Target: anti-sigma factor antagonist from Cyanobacteriota, possibly a single domain of it: MNLTMNFQVTVNIDNEIAAIYLSGELTSNTFSEFQEVIEQVSDVNIQKLYLHMEKLTYMSSAGLRVIIFAKQKMGSQVDIYIIGASEMITDTLKKTGFHHSVILQDSI

Starting nanobody (VHH), numbered sequentially along the chain: QVQLQESGGGLVQPGGSLRLSCAASGSIESILIMGWYRQPPGKQREWVATITFNGLTSYADSVKGRFAISRDNAKNTVYLQMNDLKPEDTAVYYCNAYADDESSWGQGTQVTVSS

Structure prediction before any mutation:
Amino acid sequence: MNLTMNFQVTVNIDNEIAAIYLSGELTSNTFSEFQEVIEQVSDVNIQKLYLHMEKLTYMSSAGLRVIIFAKQKMGSQVDIYIIGASEMITDTLKKTGFHHSVILQDSI
Amino acid sequence: QVQLQESGGGLVQPGGSLRLSCAASGSIESILIMGWYRQPPGKQREWVATITFNGLTSYADSVKGRFAISRDNAKNTVYLQMNDLKPEDTAVYYCNAYADDESSWGQGTQVTVSS
Repeated sequence: MNLTMNFQVTVNIDNEIAAIYLSGELTSNTFSEFQEVIEQVSDVNIQKLYLHMEKLTYMSSAGLRVIIFAKQKMGSQVDIYIIGASEMITDTLKKTGFHHSVILQDSI
Repeated sequence: QVQLQESGGGLVQPGGSLRLSCAASGSIESILIMGWYRQPPGKQREWVATITFNGLTSYADSVKGRFAISRDNAKNTVYLQMNDLKPEDTAVYYCNAYADDESSWGQGTQVTVSS
């Protein structure tokens, strides 16, 4: 009934690398938790951001908006990696052209 | 839904310049990304440039330094300034917008670079 209640985001920052782990569904109902973590990470001087999507089952336009926000806020000096995203999510990134602004990988 | 109308294409000599426009209408408040793609004769459509709702721009390597994408938010219009045009830039240029989990495409405008 409330299947979207399982969204979770966690973060680990070590040695100028931030890793954010996303699970569940990233939607207009859940994006704010992800945005708060992005704002927290942006206060730290990092060179690489890993967005782990191995357990992310869905991402709407609201989720994509947060990633676009992250890229601009952190600037061209920070590489953003999208790790383990489903075919559905990678297809969305490709049809928007945003995959040119991030690095898509199956694994680290 | 978003409707897109391109304009500004034409015939130009190598080394010349053109400015393409893409006017967006309809449900424009949710647009996250707009961009330009092109389809050269006999080839697949290829990405040229994108601009995000918050102004981040990206370019294909083949056009970096020659093309510039920009946006006028008051007019809901995206521009592609094309300088130092080469015969290889000959293509139908398409505007694209992504909003509300959907892509919208314009009808295309022909750019021909020929001596």

None of these binders was made or tested; all structures and effects on binding are computed predictions.

## Design 1: L56→F

The starting nanobody served as the first template. The edit L56→F replaced a CDR2 leucine that lay against the target's K71. Grafting it onto the template loosened the predicted grip on the target. The phenylalanine still met K71 and also reached target S76, so the contacts did not explain the loss. A rigid ring may have fitted this spot less well than leucine.

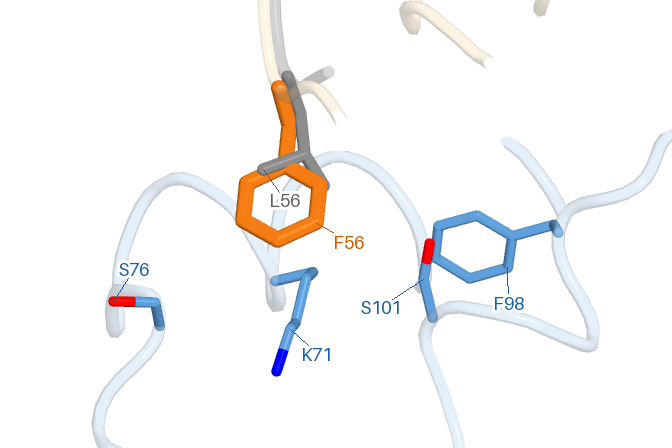
L56→F beside target K71, S76, F98 and S101, with the old side chain in gray, the new one in orange and target residues in blue. Dashes in these pictures mark polar contacts in a single prediction; the description keeps to bonds found in a majority of the models.

## Design 2: Y98→N and D100→P

Two CDR3 edits came together: Y98→N, at a tyrosine resting on target L64 and T96, and D100→P, at an aspartate that only grazed target S61. This variant was predicted to be a far worse binder than the template. No reliable bound arrangement emerged, so its contacts could not be read. Losing the aromatic ring or constraining the loop with proline could each have been costly, and this design could not separate them.

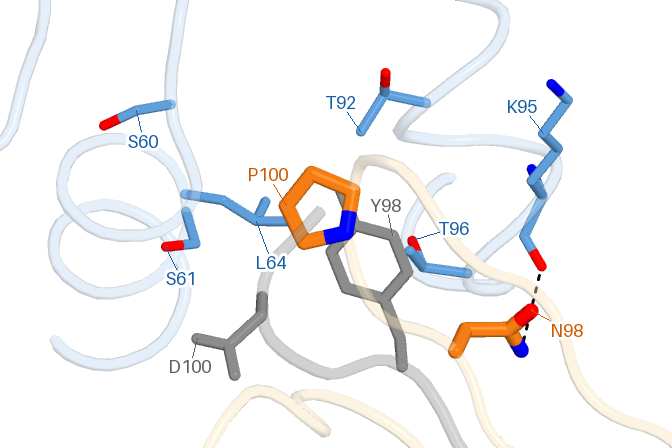
Y98→N and D100→P with target S60, S61, L64, T92, K95 and T96.

## Design 3: M34→T and T57→I

The edits M34→T in CDR1 and T57→I in CDR2 changed residues that had no persistent contact with the target. When introduced together, they improved predicted binding, and this design became the template. Neither new residue touched the target steadily either. Both are β-branched and sat next to contact residues, so they may have helped position the loops, but neither could be credited alone.

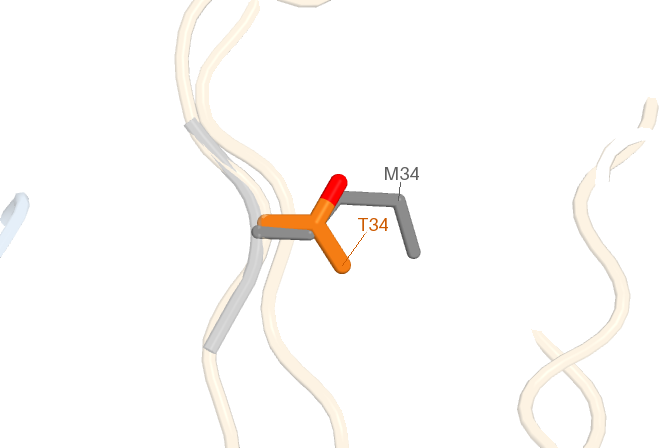
M34→T, with no target residue near enough to be drawn.

## Design 4: N96→D

The edit N96→D put a negative charge on a CDR3 residue that brushed the target's K95. Grafting it onto the template left the predicted grip about the same, and it was not kept. The aspartate remained at the fringe of K95, while binder I33 picked up contact with target T96. The opposite charges probably met too loosely to form a useful salt bridge.

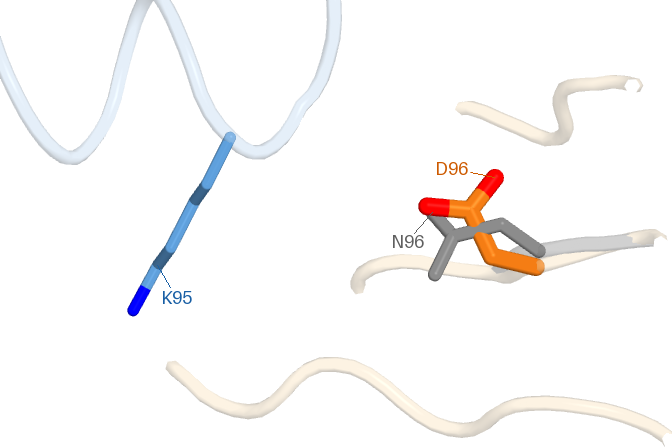
N96→D near target K95.

## Design 5: D101→R

In CDR3, D101→R reversed the charge of a residue that lay against target S60 and hydrogen-bonded to the backbone of target S61. The variant was computed to be a much poorer binder than the template. The arginine only skimmed target Y58 and S61. Binder Y98 also came away from target L64 and T92, although binder I33 gained target T96. A short carboxylate is well suited to accepting a backbone hydrogen bond near the start of a helix, which arginine cannot mimic, and that bond probably helped hold CDR3 in place.

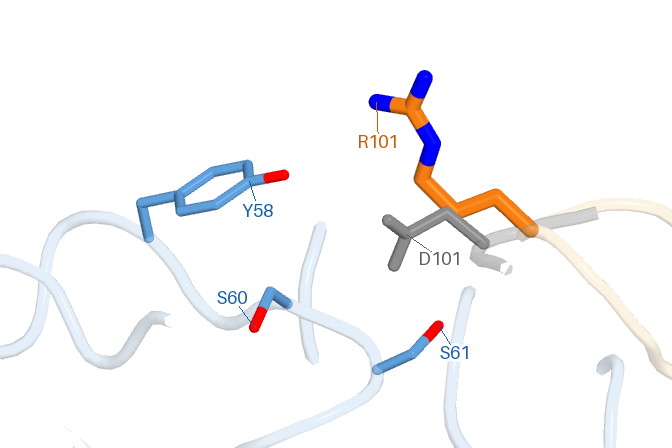
D101→R with target Y58, S60 and S61.

## Design 6: F53→K

The edit F53→K replaced a CDR2 ring that rested on target R65 and I68. When introduced into the template, it severely impaired predicted binding. The complex could not be modelled with confidence, leaving no contacts to interpret. A phenyl ring can cover both an isoleucine and the flat face of an arginine; lysine presumably lost that fit while bringing a positive charge close to R65.

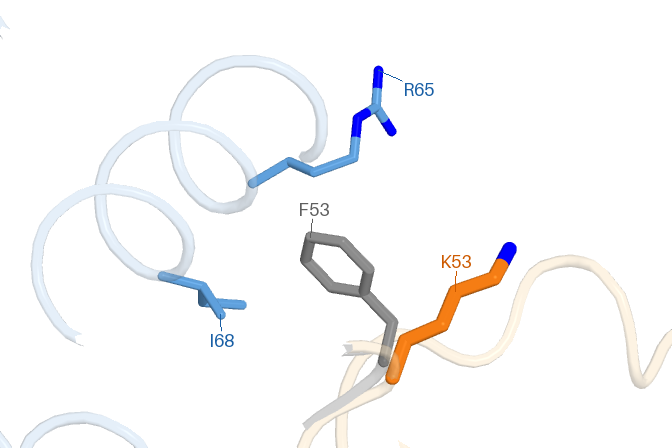
F53→K with target R65 and I68.

## Design 7: L32→M

In CDR1, L32→M altered a leucine nestled against target S61, L64 and R65. Grafting it onto the template greatly loosened the predicted grip. Methionine kept L64 and R65 but left S61. Binder Y98 lost target L64 and T92, and binder D101 exchanged its bond to the S61 backbone for one to the side chain. New contacts, from binder I33 to target T96 and from binder S103 to the target's K95 backbone, did not compensate. Leucine's particular shape seemed to matter for seating the neighbouring CDR3 as well.

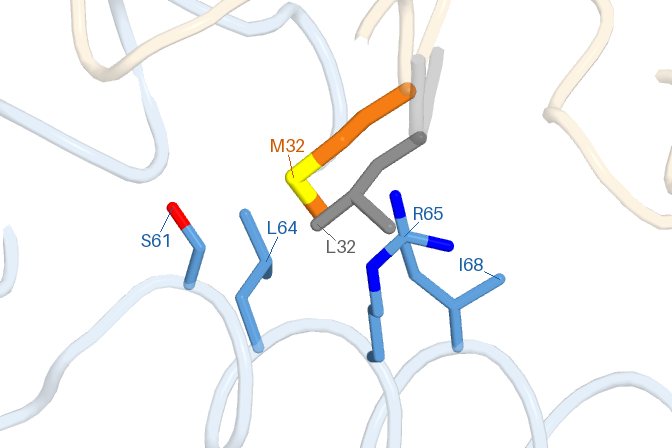
L32→M with target S61, L64, R65 and I68.

## Design 8: L56→R

The edit L56→R returned to the CDR2 leucine lying against target K71. This variant was predicted to bind far more weakly than the template. The arginine still packed against K71, placing like charges close together. It also hydrogen-bonded to target S101, while binder S58 lost its own bond to that serine. Repulsion probably added to the cost of a larger side chain, which would explain why arginine fared worse than phenylalanine had.

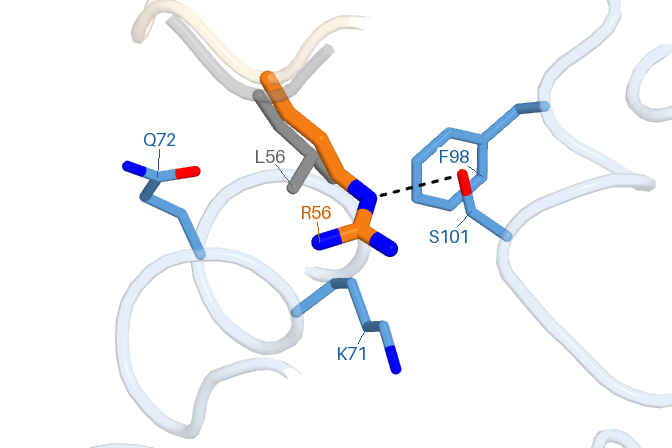
L56→R with target K71, Q72, F98 and S101.

## Design 9: Y98→N

Here Y98→N was made alone, at a CDR3 tyrosine that in this template covered target L64, T92 and T96. When introduced, it sharply reduced predicted binding. The asparagine touched T96 and hydrogen-bonded to its backbone, but no longer reached L64 or T92. Binder L32 lost target S61, while binder I33 gained T96. A polar bond was apparently a poor substitute for a broad ring on this partly nonpolar patch. This edit could therefore have accounted for the loss in design 2, though the proline's effect remained unknown.

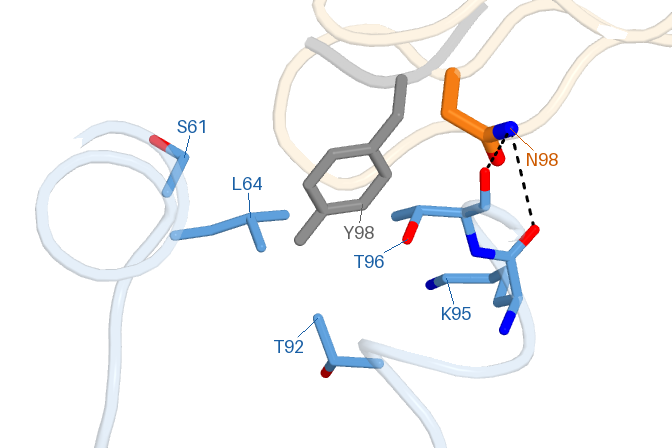
Y98→N with target S61, L64, T92, K95 and T96.

## Design 10: S58→K

The edit S58→K replaced a CDR2 serine that hydrogen-bonded to target S101. Grafting it onto the template tightened the predicted grip, and it was carried forward in the new template. The lysine gave up that bond and lay against target H100. Nearby, binder N54 gained a hydrogen bond to the backbone of target I68, and binder L56 reached target Q72. The benefit may have come from CDR2 settling more closely on the target as much as from the lysine itself.

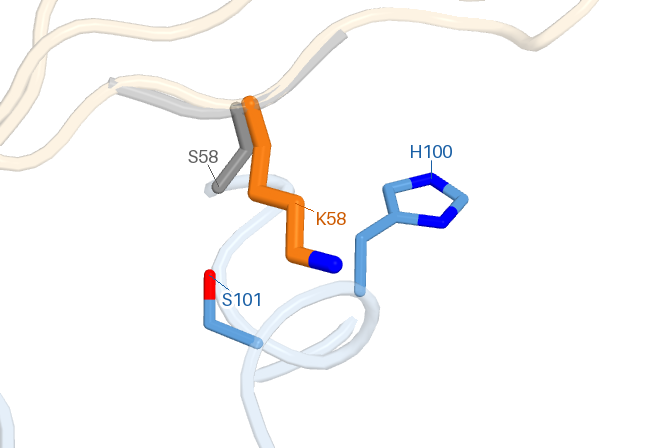
S58→K beside target H100 and S101.

## Design 11: L32→Y

The edit L32→Y put an aromatic ring in place of the CDR1 leucine that touched target S61, L64 and R65. The variant was expected to be a much weaker binder than the template. Tyrosine met S61 and R65 but missed L64, and binder N54 lost its bond to the target's I68 backbone. As with methionine, only part of leucine's footprint survived, suggesting a site that selected for shape more than for hydrophobic bulk.

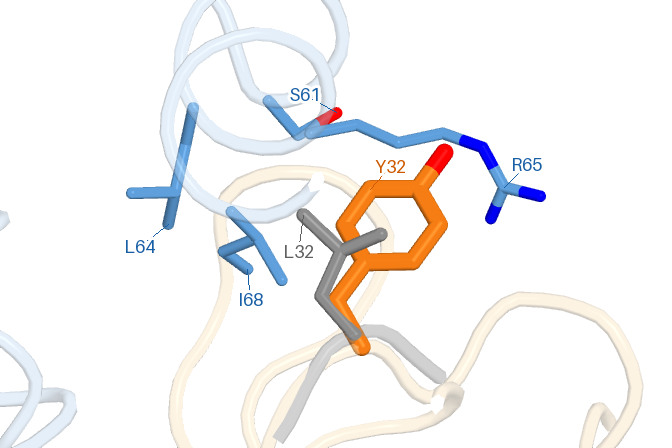
L32→Y with target S61, L64, R65 and I68.

## Design 12: T52→I

In CDR2, T52→I changed a threonine that sat against target I68 and F98. When introduced into the template, it badly weakened predicted binding. No dependable placement on the target was found, so there were no contacts to explain the result. Despite the nonpolar neighbours, the larger isoleucine may have lacked room, or the threonine hydroxyl may have been needed to support the loop.

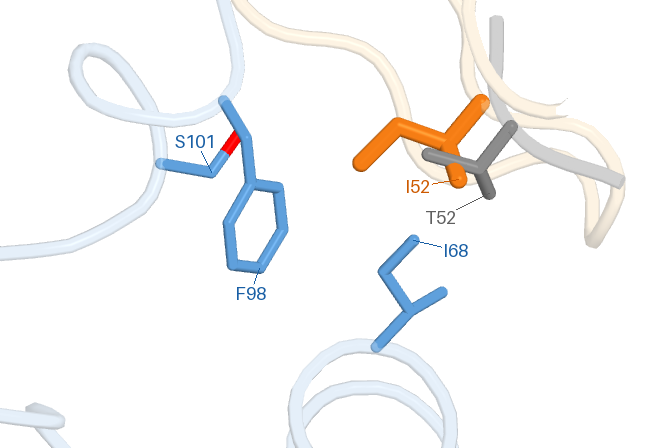
T52→I with target I68, F98 and S101.

## Design 13: S103→L

The edit S103→L enlarged a CDR3 residue that made only glancing contact with target K95. Grafting it onto the template strengthened the predicted grip, and this design became the template. The leucine now packed against K95. A lysine carries a long hydrocarbon stem below its charged tip, and leucine probably covered this surface where serine had been too short and polar.

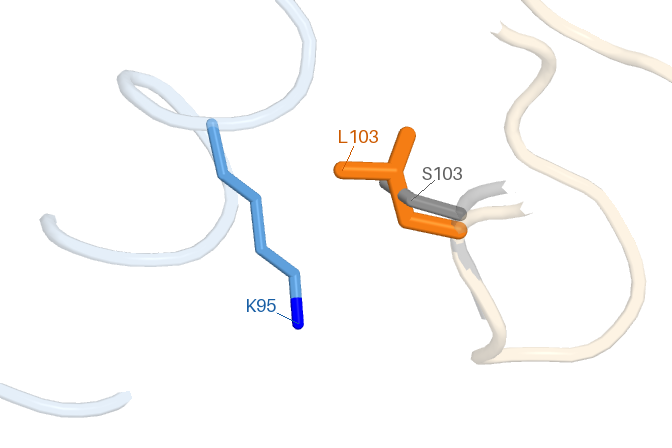
S103→L beside target K95.

## Design 14: F53→L and K58→I

Two CDR2 edits were combined: F53→L, at the ring on target R65 and I68, and K58→I, at the lysine that in this template rested on target S101. The variant was modelled as a far poorer binder than the template. The leucine lost I68 and scarcely reached R65, while the isoleucine only grazed target H100 and S101. Binder N54 lost its bond to the target's I68 backbone and binder L56 left target Q72, although binder D101 added a bond to target S61. CDR2 seemed to have loosened as a whole. That agreed with a need for the ring at binder position 53, but either edit could have contributed.

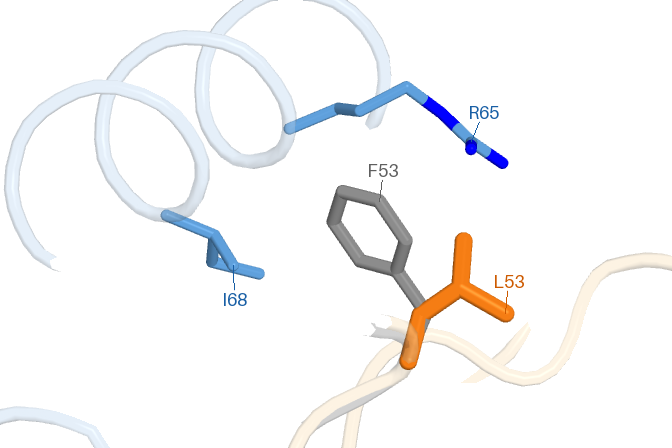
F53→L with target R65 and I68.

## Design 15: N54→H and L56→Y

In CDR2, N54→H replaced a residue that packed on target Q72 and hydrogen-bonded both to it and to the target's I68 backbone. L56→Y replaced the leucine against target K71 and Q72. When introduced together, they impaired predicted binding. The histidine touched target F69 and Q72 without those hydrogen bonds, the tyrosine lay on target K71 and S101, and binder D101 gained packing on target S61. The lost bonds and another ring at binder position 56 were both plausible causes.

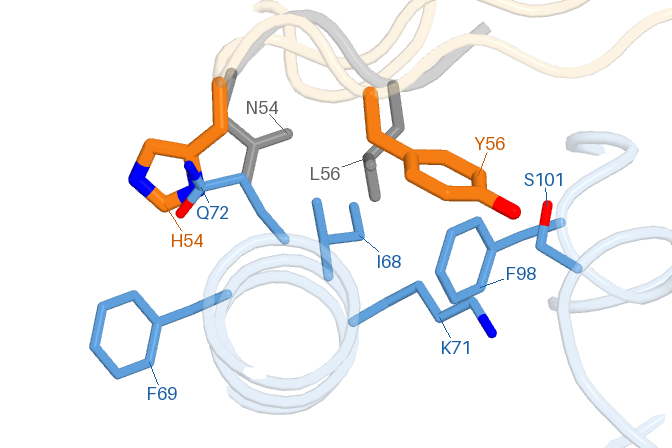
N54→H and L56→Y with target I68, F69, K71, Q72, F98 and S101.

## Design 16: I33→Q

The edit I33→Q made a CDR1 residue polar where it had packed against target I68 and F98. Grafting it onto the template weakened the predicted grip. The glutamine left both residues and touched target T96 instead. Its amide was probably a poor match for the hydrophobic patch that isoleucine had covered.

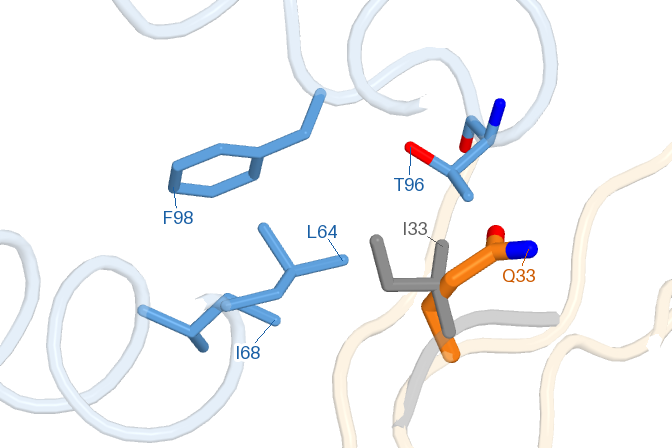
I33→Q with target L64, I68, T96 and F98.

## Design 17: E29→D

The edit E29→D shortened an acidic CDR1 residue with no lasting target contact. The variant was predicted to be about as good a binder as the template, which was retained. The aspartate also stayed clear of the target, and keeping the same charge away from the interface presumably changed little.

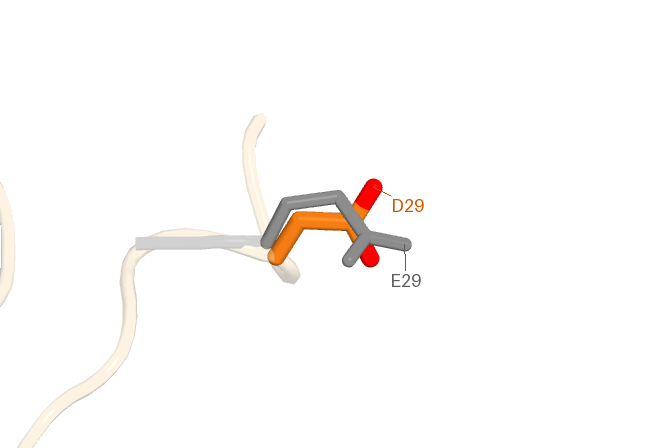
E29→D, with no target residue within drawing range.

## Design 18: L32→T and L103→F

L32→T shrank the CDR1 leucine against target S61, L64 and R65, while L103→F enlarged the CDR3 leucine on target K95. When introduced together, these edits reduced predicted binding. The threonine kept L64 and R65 and hydrogen-bonded to R65, but lost S61. The phenylalanine spread over target T92, K95 and T96. Binder Y37 bonded to the target's K95 backbone, binder D101 bonded to target Y58, and binder K58 reached target H100, but binder N54 lost its bond to the target's I68 backbone. The earlier edits at binder position 32 made the threonine a likely cause, though the phenylalanine was never tried alone.

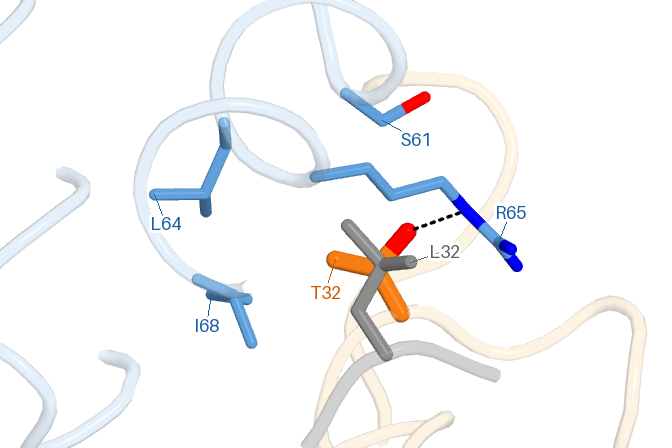
L32→T with target S61, L64, R65 and I68.

## The final design

Design 13 was the best overall, combining M34→T, T57→I, S58→K and S103→L. It was predicted to bind far better than the starting nanobody, with a confidently modelled interface.

Final sequence: QVQLQESGGGLVQPGGSLRLSCAASGSIESILITGWYRQPPGKQREWVATITFNGLIKYADSVKGRFAISRDNAKNTVYLQMNDLKPEDTAVYYCNAYADDELSWGQGTQVTVSS

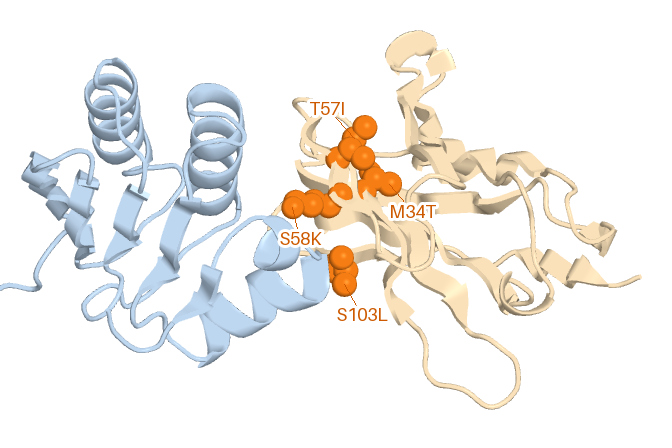
The final complex, with the target in pale blue, the binder in pale orange and side chains that differ from the start as orange spheres.

## What the target wants

The predictions favored a closely fitted, mostly nonpolar cover over the target helix running from S61 to Q72 and the neighbouring T92, T96 and F98. On the binder, this meant leucine at 32 against target S61, L64 and R65; isoleucine at 33 and a small threonine at 52 against target I68 and F98; and aromatic rings at 53, over target R65 and I68, and at 98, over target L64, T92 and T96. Framework W47 lay on target H100 but was never varied.

Short polar side chains appeared to anchor this cover: binder D101 at the target's S61 backbone, and binder N54 at the target's I68 backbone and Q72. At the edges, the predictions favored leucines at binder positions 56 and 103, against target K71 and K95, and lysine at 58, near target H100 and S101. Binder T34 and I57 were favored as a pair despite making no steady contact.

The predictions argued against positive charge at binder positions 53, 56 and 101, polar replacements at 33 and 98, extra bulk at 52 and 56, and reshaping the leucine at 32. New hydrogen bonds or wider contact did not by themselves signal a gain; the favored edits left the central contact residues in place and changed those around them.